Side-chain replacements in a minibinder against a Lentisphaerota hydrolase

Target, a hydrolase from Lentisphaerota (possibly a single domain): MIPESKSTIISLIDLQERLCGAIERSKEILPRIKILLEGAKTLGIPVVATEQYPQGLGATLPELKEILPPDTAFLSKTSFSCFGTEDYRKELAKMSKGSLVLVGVESHVCVLQTAIDAVSRGYEVYVPEDCVASRRESDQTAALAFMRSSGIHIVTSEMLLFMLLRDASHPDFKTISKIIR

Starting binder: MTPDEREAKEFDPPKAQQVLDEAIERAERGERMSREEYRRLVLEKLGGKEYPYIMALFMYLYSVFVGDDQ

Predicted structure:
Amino acid sequence: MIPESKSTIISLIDLQERLCGAIERSKEILPRIKILLEGAKTLGIPVVATEQYPQGLGATLPELKEILPPDTAFLSKTSFSCFGTEDYRKELAKMSKGSLVLVGVESHVCVLQTAIDAVSRGYEVYVPEDCVASRRESDQTAALAFMRSSGIHIVTSEMLLFMLLRDASHPDFKTISKIIR
Amino acid sequence: MTPDEREAKEFDPPKAQQVLDEAIERAERGERMSREEYRRLVLEKLGGKEYPYIMALFMYLYSVFVGDDQ
Repeated sequence: MIPESKSTIISLIDLQERLCGAIERSKEILPRIKILLEGAKTLGIPVVATEQYPQGLGATLPELKEILPPDTAFLSKTSFSCFGTEDYRKELAKMSKGSLVLVGVESHVCVLQTAIDAVSRGYEVYVPEDCVASRRESDQTAALAFMRSSGIHIVTSEMLLFMLLRDASHPDFKTISKIIR
Repeated sequence: MTPDEREAKEFDPPKAQQVLDEAIERAERGERMSREEYRRLVLEKLGGKEYPYIMALFMYLYSVFVGDDQ
């Protein structure tokens, strides 16, 4: 199913200073995540952020905070799945959207477990493969394959943005096309 | 409140964090703390109470920062 911007939430998962410092591959996804977040801002798509044990792993990367909407919630968790915390469940319920886009780290841990939980809760789940990372390429590859076979839509950030636009008549088409370039 | 949220309220982060920090320092010196020793020390810092979600988190952090999952 092609997602609609009015029915979509982006979940930014555990893109924290100390954690990303230990996950070298996370540096490769940041430019694509920034493009997606800029597109989301243009399209009015809300973002919910999670932070794993931020006392020990640090806060969400400052360069991402600068792009995020000012009212973005930064929800702490100790569970791997974001759905393991009541705050995340309440935030999503408040927004009442049917499509969930997951970006962040690690693909085979927090992203995977959140994606599986989201499907079981009736979300249409999208994971842009160029916006998720794992410490090891083999874990990344296996996680994407597992999610693909589990009803999760594996896409790219560009695929997602063009699906949200639909065609050139969209009032934001010019703006989004410029962001993607 | 979920079981992991309940654990999070009871968790004393500085005590368990000290074990992780020591494990990282030892690995940097070539004196790696084994996964088994690390688990035992984290459990000790939690007062001997096995908090399944907190233990899972700290064992994951060992894998990330000490790197014995090669």

All structures and binding effects described here were predicted by a model and are not experimental results.

Step 1. Once L57F+Q70M was applied to the starting binder, it was predicted to bind the target more loosely. Binder Leu57, in helix 4, had packed against target Gln52, Tyr53 and Thr78, whereas Phe57 no longer met Thr78. The binder also lost contacts from Pro13 to target Gln55 and from Ala56 to target Phe80, although its Glu5 gained a salt bridge to target Arg89. Binder position 70 had no lasting contact in either form, so a poor fit of the bulkier ring was the likelier cause.

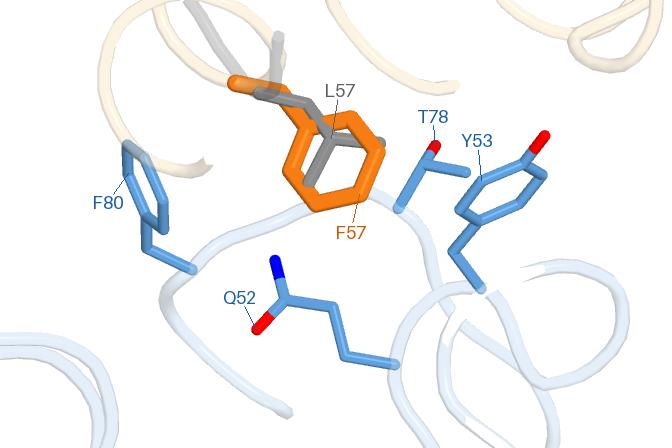
L57F beside target Gln52, Tyr53, Thr78 and Phe80, with the old side chain in gray, the new one in orange and target residues in blue. Each close-up shows one of several predicted models, with close polar atoms joined by dashes; the description keeps to bonds found in a majority of the models.

Step 2. Following E5D+D69N, the binder was expected to bind about as tightly as the running best, still the starting design. Binder Glu5, in helix 1, had rested on target Thr85 and Glu86 and hydrogen-bonded to the Glu86 backbone, despite the like charge. The shorter Asp5 kept the Glu86 contacts and exchanged Thr85 for a salt bridge to target Arg89, apparently an even trade. Binder position 69 stayed clear of the target. The pair was not retained.

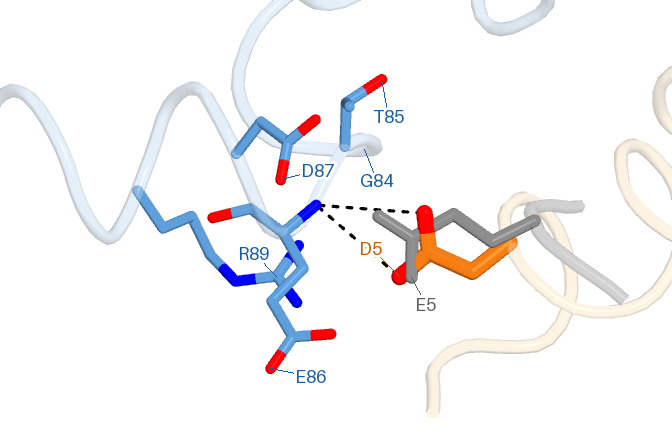
E5D with target Gly84, Thr85, Glu86, Asp87 and Arg89.

Step 3. When P13R+Q17E+Q70S was applied, predicted binding stayed roughly flat. In binder helix 2, Arg13 kept the proline's contact with target Gln55 and added target Tyr53, while Glu17 kept the glutamine's hydrogen bond to that tyrosine but stopped packing on it. Ser70 made no steady contact. Binder Glu5 lost its packing, and the salt bridge from binder Asp21 to target Arg18 disappeared. Gains and losses may have cancelled, and the running best was unchanged.

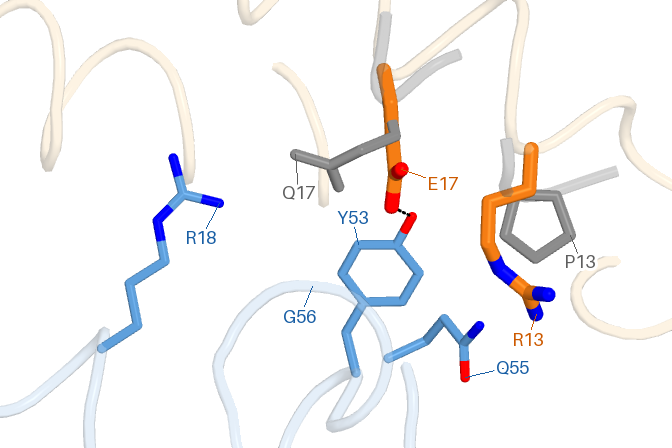
Q17E and P13R with target Arg18, Tyr53, Gln55 and Gly56.

Step 4. Here E5H+F58Y lowered computed binding. Binder His5 kept none of the glutamate's contacts, and the nearby hydrogen bond from binder Thr2 to the backbone of target Gly84 was also lost. In helix 4, binder Tyr58 packed on target Tyr53 as the phenylalanine had and added a hydrogen bond to it. The loosening near the binder's N terminus seemed the more plausible cause, though neither replacement was tested alone. Both were discarded.

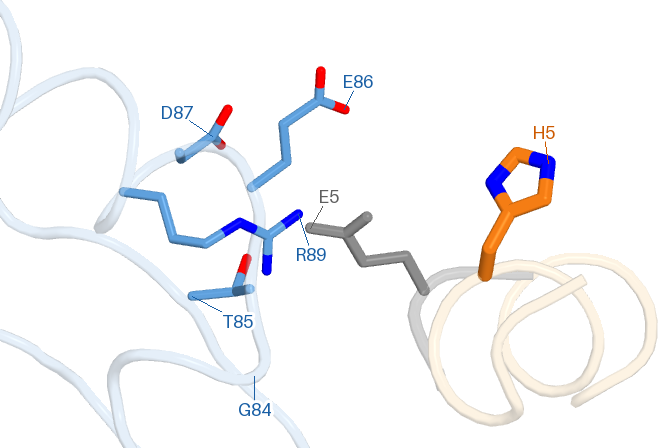
E5H near target Gly84, Thr85, Glu86, Asp87 and Arg89.

Step 5. With L57A+Y60K in place, the binder was predicted to bind far more loosely, and the model could not place it reliably on the target. Binder Tyr60, in helix 4, had lain against target Phe80, Glu106 and Val109 and hydrogen-bonded to Glu106. Lysine could in principle pair with that glutamate but offers no ring for the nonpolar neighbours, and alanine removes most of binder Leu57's packing surface. Either loss could have contributed, and the variant was dropped.

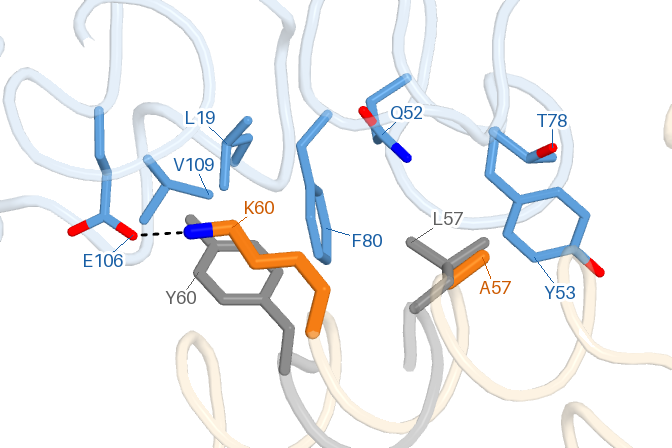
Y60K and L57A with target Leu19, Gln52, Tyr53, Thr78, Phe80, Glu106 and Val109.

Step 6. Following E5N+Y60V, the binder was expected to bind much less tightly than the running best, again without a trustworthy bound structure. Asparagine removed the charge at binder position 5, while valine has neither the reach of binder Tyr60 nor a hydroxyl for target Glu106. Because binder Leu57 was intact this time, and the earlier changes at position 5 had left the binder docked, suspicion fell on the missing tyrosine. Neither replacement was kept.

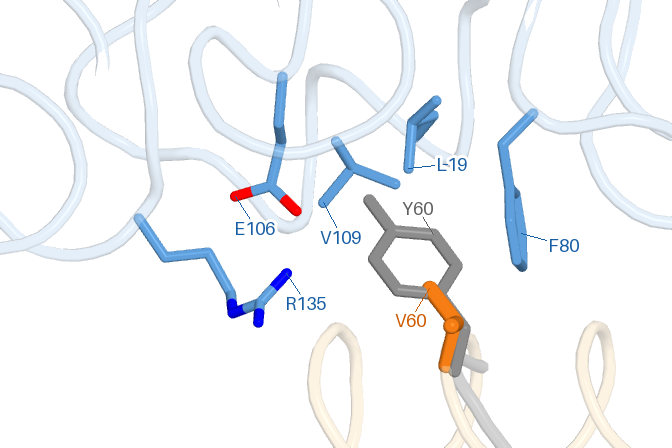
Y60V with target Leu19, Phe80, Glu106, Val109 and Arg135.

Step 7. When D4G+F11M+L61Y was applied, modelled binding went down sharply. Binder Asp4 had only grazed target Thr78, Ser79 and Gly84, and the loop residue Phe11 had grazed target Tyr53; neither successor held a contact. In helix 4, binder Tyr61 kept the leucine's packing on target Tyr53 and Leu57 and also reached Gln52. Binder Leu57 gained target Phe80, but binder Ala56 lost it, Pro13 left target Gln55, and Gln17 lost its hydrogen bond to target Tyr53. The larger ring may have displaced its neighbours, and glycine may have destabilized helix 1. The set was rejected.

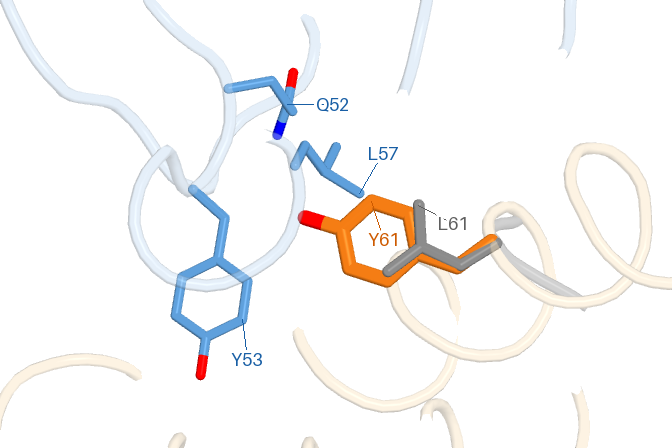
L61Y with target Gln52, Tyr53 and Leu57.

Step 8. Here D4V+I24V raised predicted binding. Where binder Asp4 had merely brushed the target, Val4 packed on target Ser79, suggesting that a compact, uncharged side chain settled more readily against this loop. Binder position 24, in helix 2, remained in marginal contact with target Arg18. Binder Glu5 gained the salt bridge to target Arg89, while Asp21 lost its own to Arg18. The contacts pointed to Val4, although it was not tested separately. This variant became the running best.

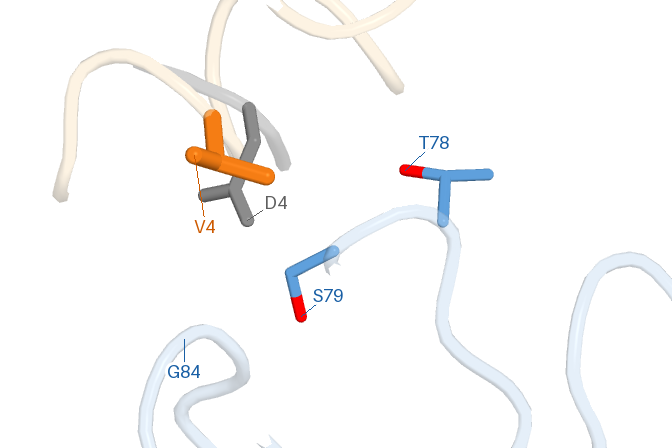
D4V with target Thr78, Ser79 and Gly84.

Step 9. Once E5K+D21Y was introduced, the binder was predicted to bind more loosely than the new running best. Lysine at binder position 5 might have complemented target Glu86, but it made no lasting contact, perhaps because it was repelled by target Arg89. Binder Tyr21, like the aspartate, only skimmed target Arg18. The binder's own Tyr53 took over target Ser79 from Val4, and binder Phe11 and Pro13 lost their packing on target Tyr53 and Gln55, respectively. The pair was set aside.

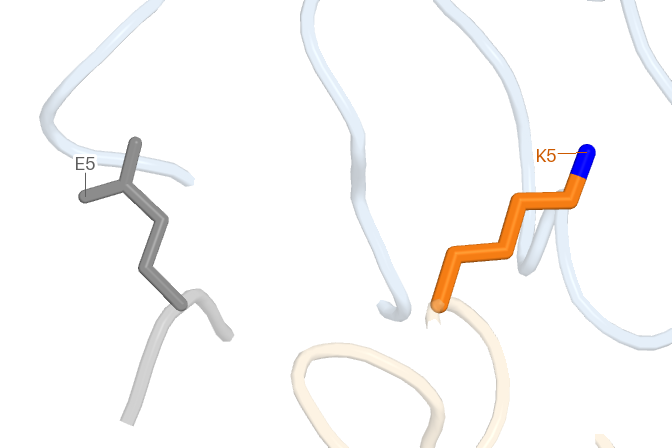
E5K with the old binder laid onto the new pose and no target residue close enough to be drawn.

Step 10. Following F11Y+L57I+F65L, the binder was expected to bind far less tightly. Binder Tyr11 lost the phenylalanine's packing on target Tyr53, and Ile57 kept target Thr78 but not Gln52 or Tyr53. Binder Phe65, late in helix 4, had spanned target Arg18, Ala22 and Leu57, whereas Leu65 missed Ala22. Binder Ser63 and Val64 gained contacts with target Arg135 and Leu19, but Pro13, Ile54 and Tyr60 all lost packing. These chemically conservative changes suggested that shape mattered as well as hydrophobicity. None was carried forward.

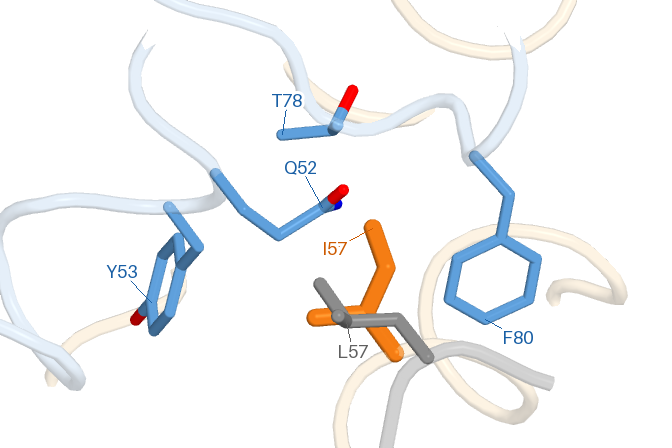
L57I with target Gln52, Tyr53, Thr78 and Phe80.

Step 11. When L57A+Y60L was applied, computed binding fell steeply, and no dependable complex emerged. Leucine kept binder position 60 hydrophobic but could supply neither an aromatic face for target Phe80 nor a hydrogen bond to target Glu106. The simultaneous shortening of binder Leu57 confounded the result, which nevertheless agreed with steps 5 and 6 in suggesting a need for tyrosine. The running best stood.

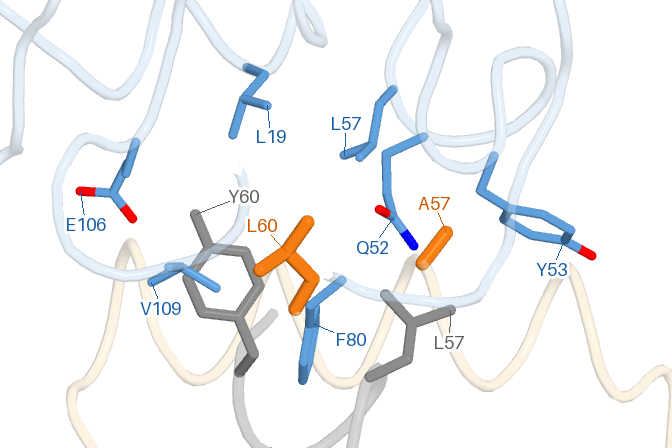
Y60L and L57A with target Leu19, Gln52, Tyr53, Leu57, Phe80, Glu106 and Val109.

Step 12. Here V4Q+F11L+L61E lowered predicted binding. Binder Gln4 kept the packing on target Ser79 and added a hydrogen bond to it. However, binder Leu11 and Glu61 both lost target Tyr53, as did Gln17, and the new carboxylate at position 61 lay against the nonpolar target Leu57. Binder Pro13 exchanged target Gln55 for a backbone hydrogen bond to target Tyr53, and Asp21 regained its salt bridge. The added polar contacts seemingly did not offset the lost packing, and the set was dropped.

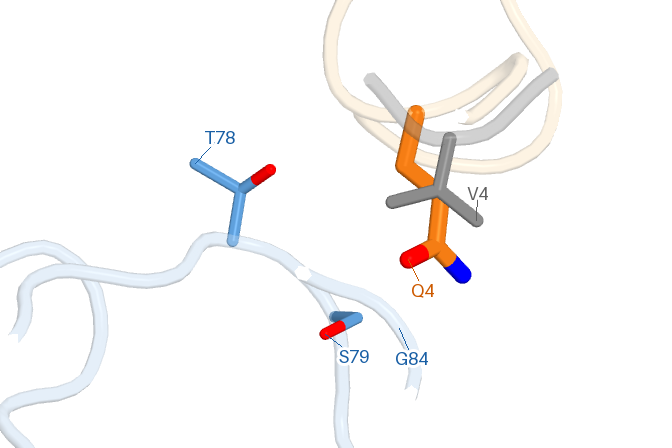
V4Q with target Thr78, Ser79 and Gly84.

Step 13. With L61V+F65M in place, the binder was predicted to bind more loosely. The shorter binder Val61 still met target Leu57 but no longer reached Tyr53, and binder Met65 kept target Arg18 and Leu57 but not Ala22. Binder Pro13 also left target Gln55. As in step 10, binder Ser63 and Val64 gained contacts, apparently too little to make up for thinner packing along helix 4. Neither replacement was retained.

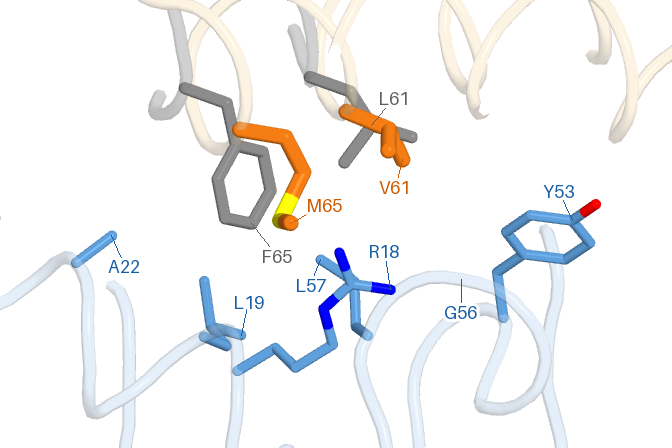
F65M and L61V with target Arg18, Leu19, Ala22, Tyr53, Gly56 and Leu57.

Step 14. Following T2Y+P13L+F58M, the binder was expected to bind less tightly than the running best. Binder Tyr2 traded the threonine's hydrogen bond to the target Gly84 backbone for packing on target Phe83 and Gly84 and a hydrogen bond to Arg121. Binder Leu13 kept target Tyr53 but lost Gln55, and Met58 gave up the phenylalanine's contact with that tyrosine. Binder Phe11, Ile54 and Ala56 also lost packing, on target Tyr53, Thr78 and Phe80, respectively. These central losses probably outweighed the peripheral gains, and the variant was discarded.

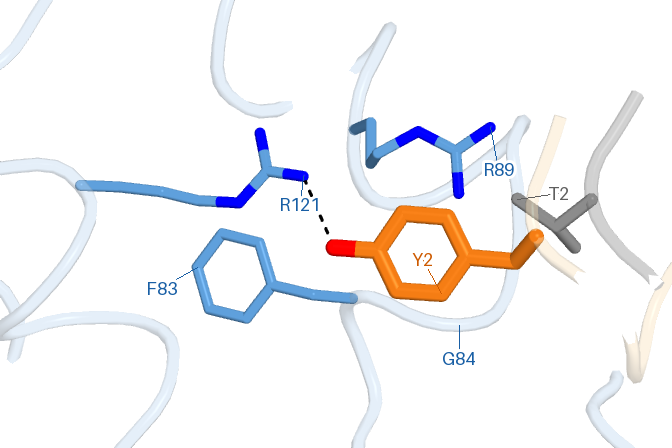
T2Y with target Phe83, Gly84, Arg89 and Arg121.

Step 15. When P13F+A27K+I54M was applied, predicted binding went up. Binder Pro13 had packed on target Tyr53 and Gln55, whereas Phe13 spanned Tyr53 and Thr78. In helix 4, binder Met54 packed on target Thr78 as the isoleucine had, and position 27, in helix 2, remained off the interface. The binder lost the Glu5 salt bridge and the packing of Phe11 and Ala56. A broad ring at position 13 plausibly covered this patch better, but its share could not be isolated. All three replacements were retained.

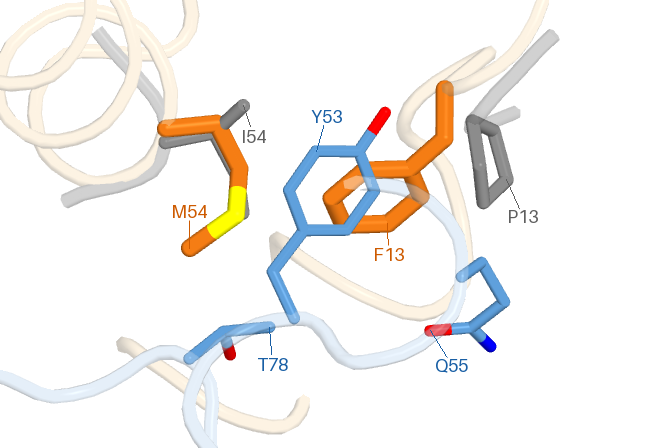
P13F and I54M with target Tyr53, Gln55 and Thr78.

The best design overall carried D4V+P13F+I24V+A27K+I54M. It had a confidently modelled interface and was predicted to bind far better than the starting binder.

Final binder: MTPVEREAKEFDFPKAQQVLDEAVERKERGERMSREEYRRLVLEKLGGKEYPYMMALFMYLYSVFVGDDQ

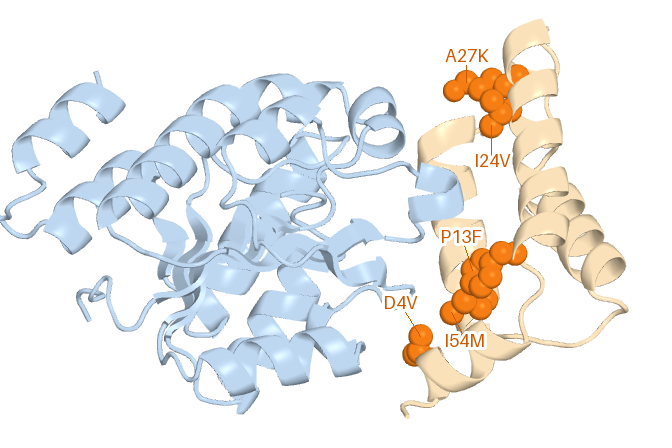
The whole final complex, with the target in pale blue, the binder in pale orange and side chains that differ from the start as orange spheres.

For this target, the predictions favored a closely fitted, largely hydrophobic face on binder helix 4. The clearest preference was for tyrosine at binder position 60, packing on target Phe80 and Val109 and hydrogen-bonding to Glu106. They also favored binder Leu57 against target Gln52 and Thr78, Leu61 between target Tyr53 and Leu57, and Phe65 across target Arg18, Ala22 and Leu57. Target Tyr53 was further enclosed by binder Phe13, Phe58 and the hydrogen-bonding Gln17, with Met54 on target Thr78 nearby.

At the edges, the favored design placed a compact binder Val4 on target Ser79, with Thr2 and an acidic residue at position 5 bonding to the backbone of target Gly84 and Glu86. At the other end, binder Val64 packed on target Arg135 and Asp68 formed a salt bridge with Arg136, though neither was varied. Salt bridges to target Arg18 and Arg89 appeared dispensable.

The predictions disfavored variants that replaced binder Tyr60 or Phe11, reshaped Leu57 or Leu61, removed the ring at position 58 or 65, or put histidine or lysine at position 5. They also argued against accepting new peripheral hydrogen bonds at the cost of packing around target Tyr53. Because every step combined replacements, these preferences for individual positions remained inferences.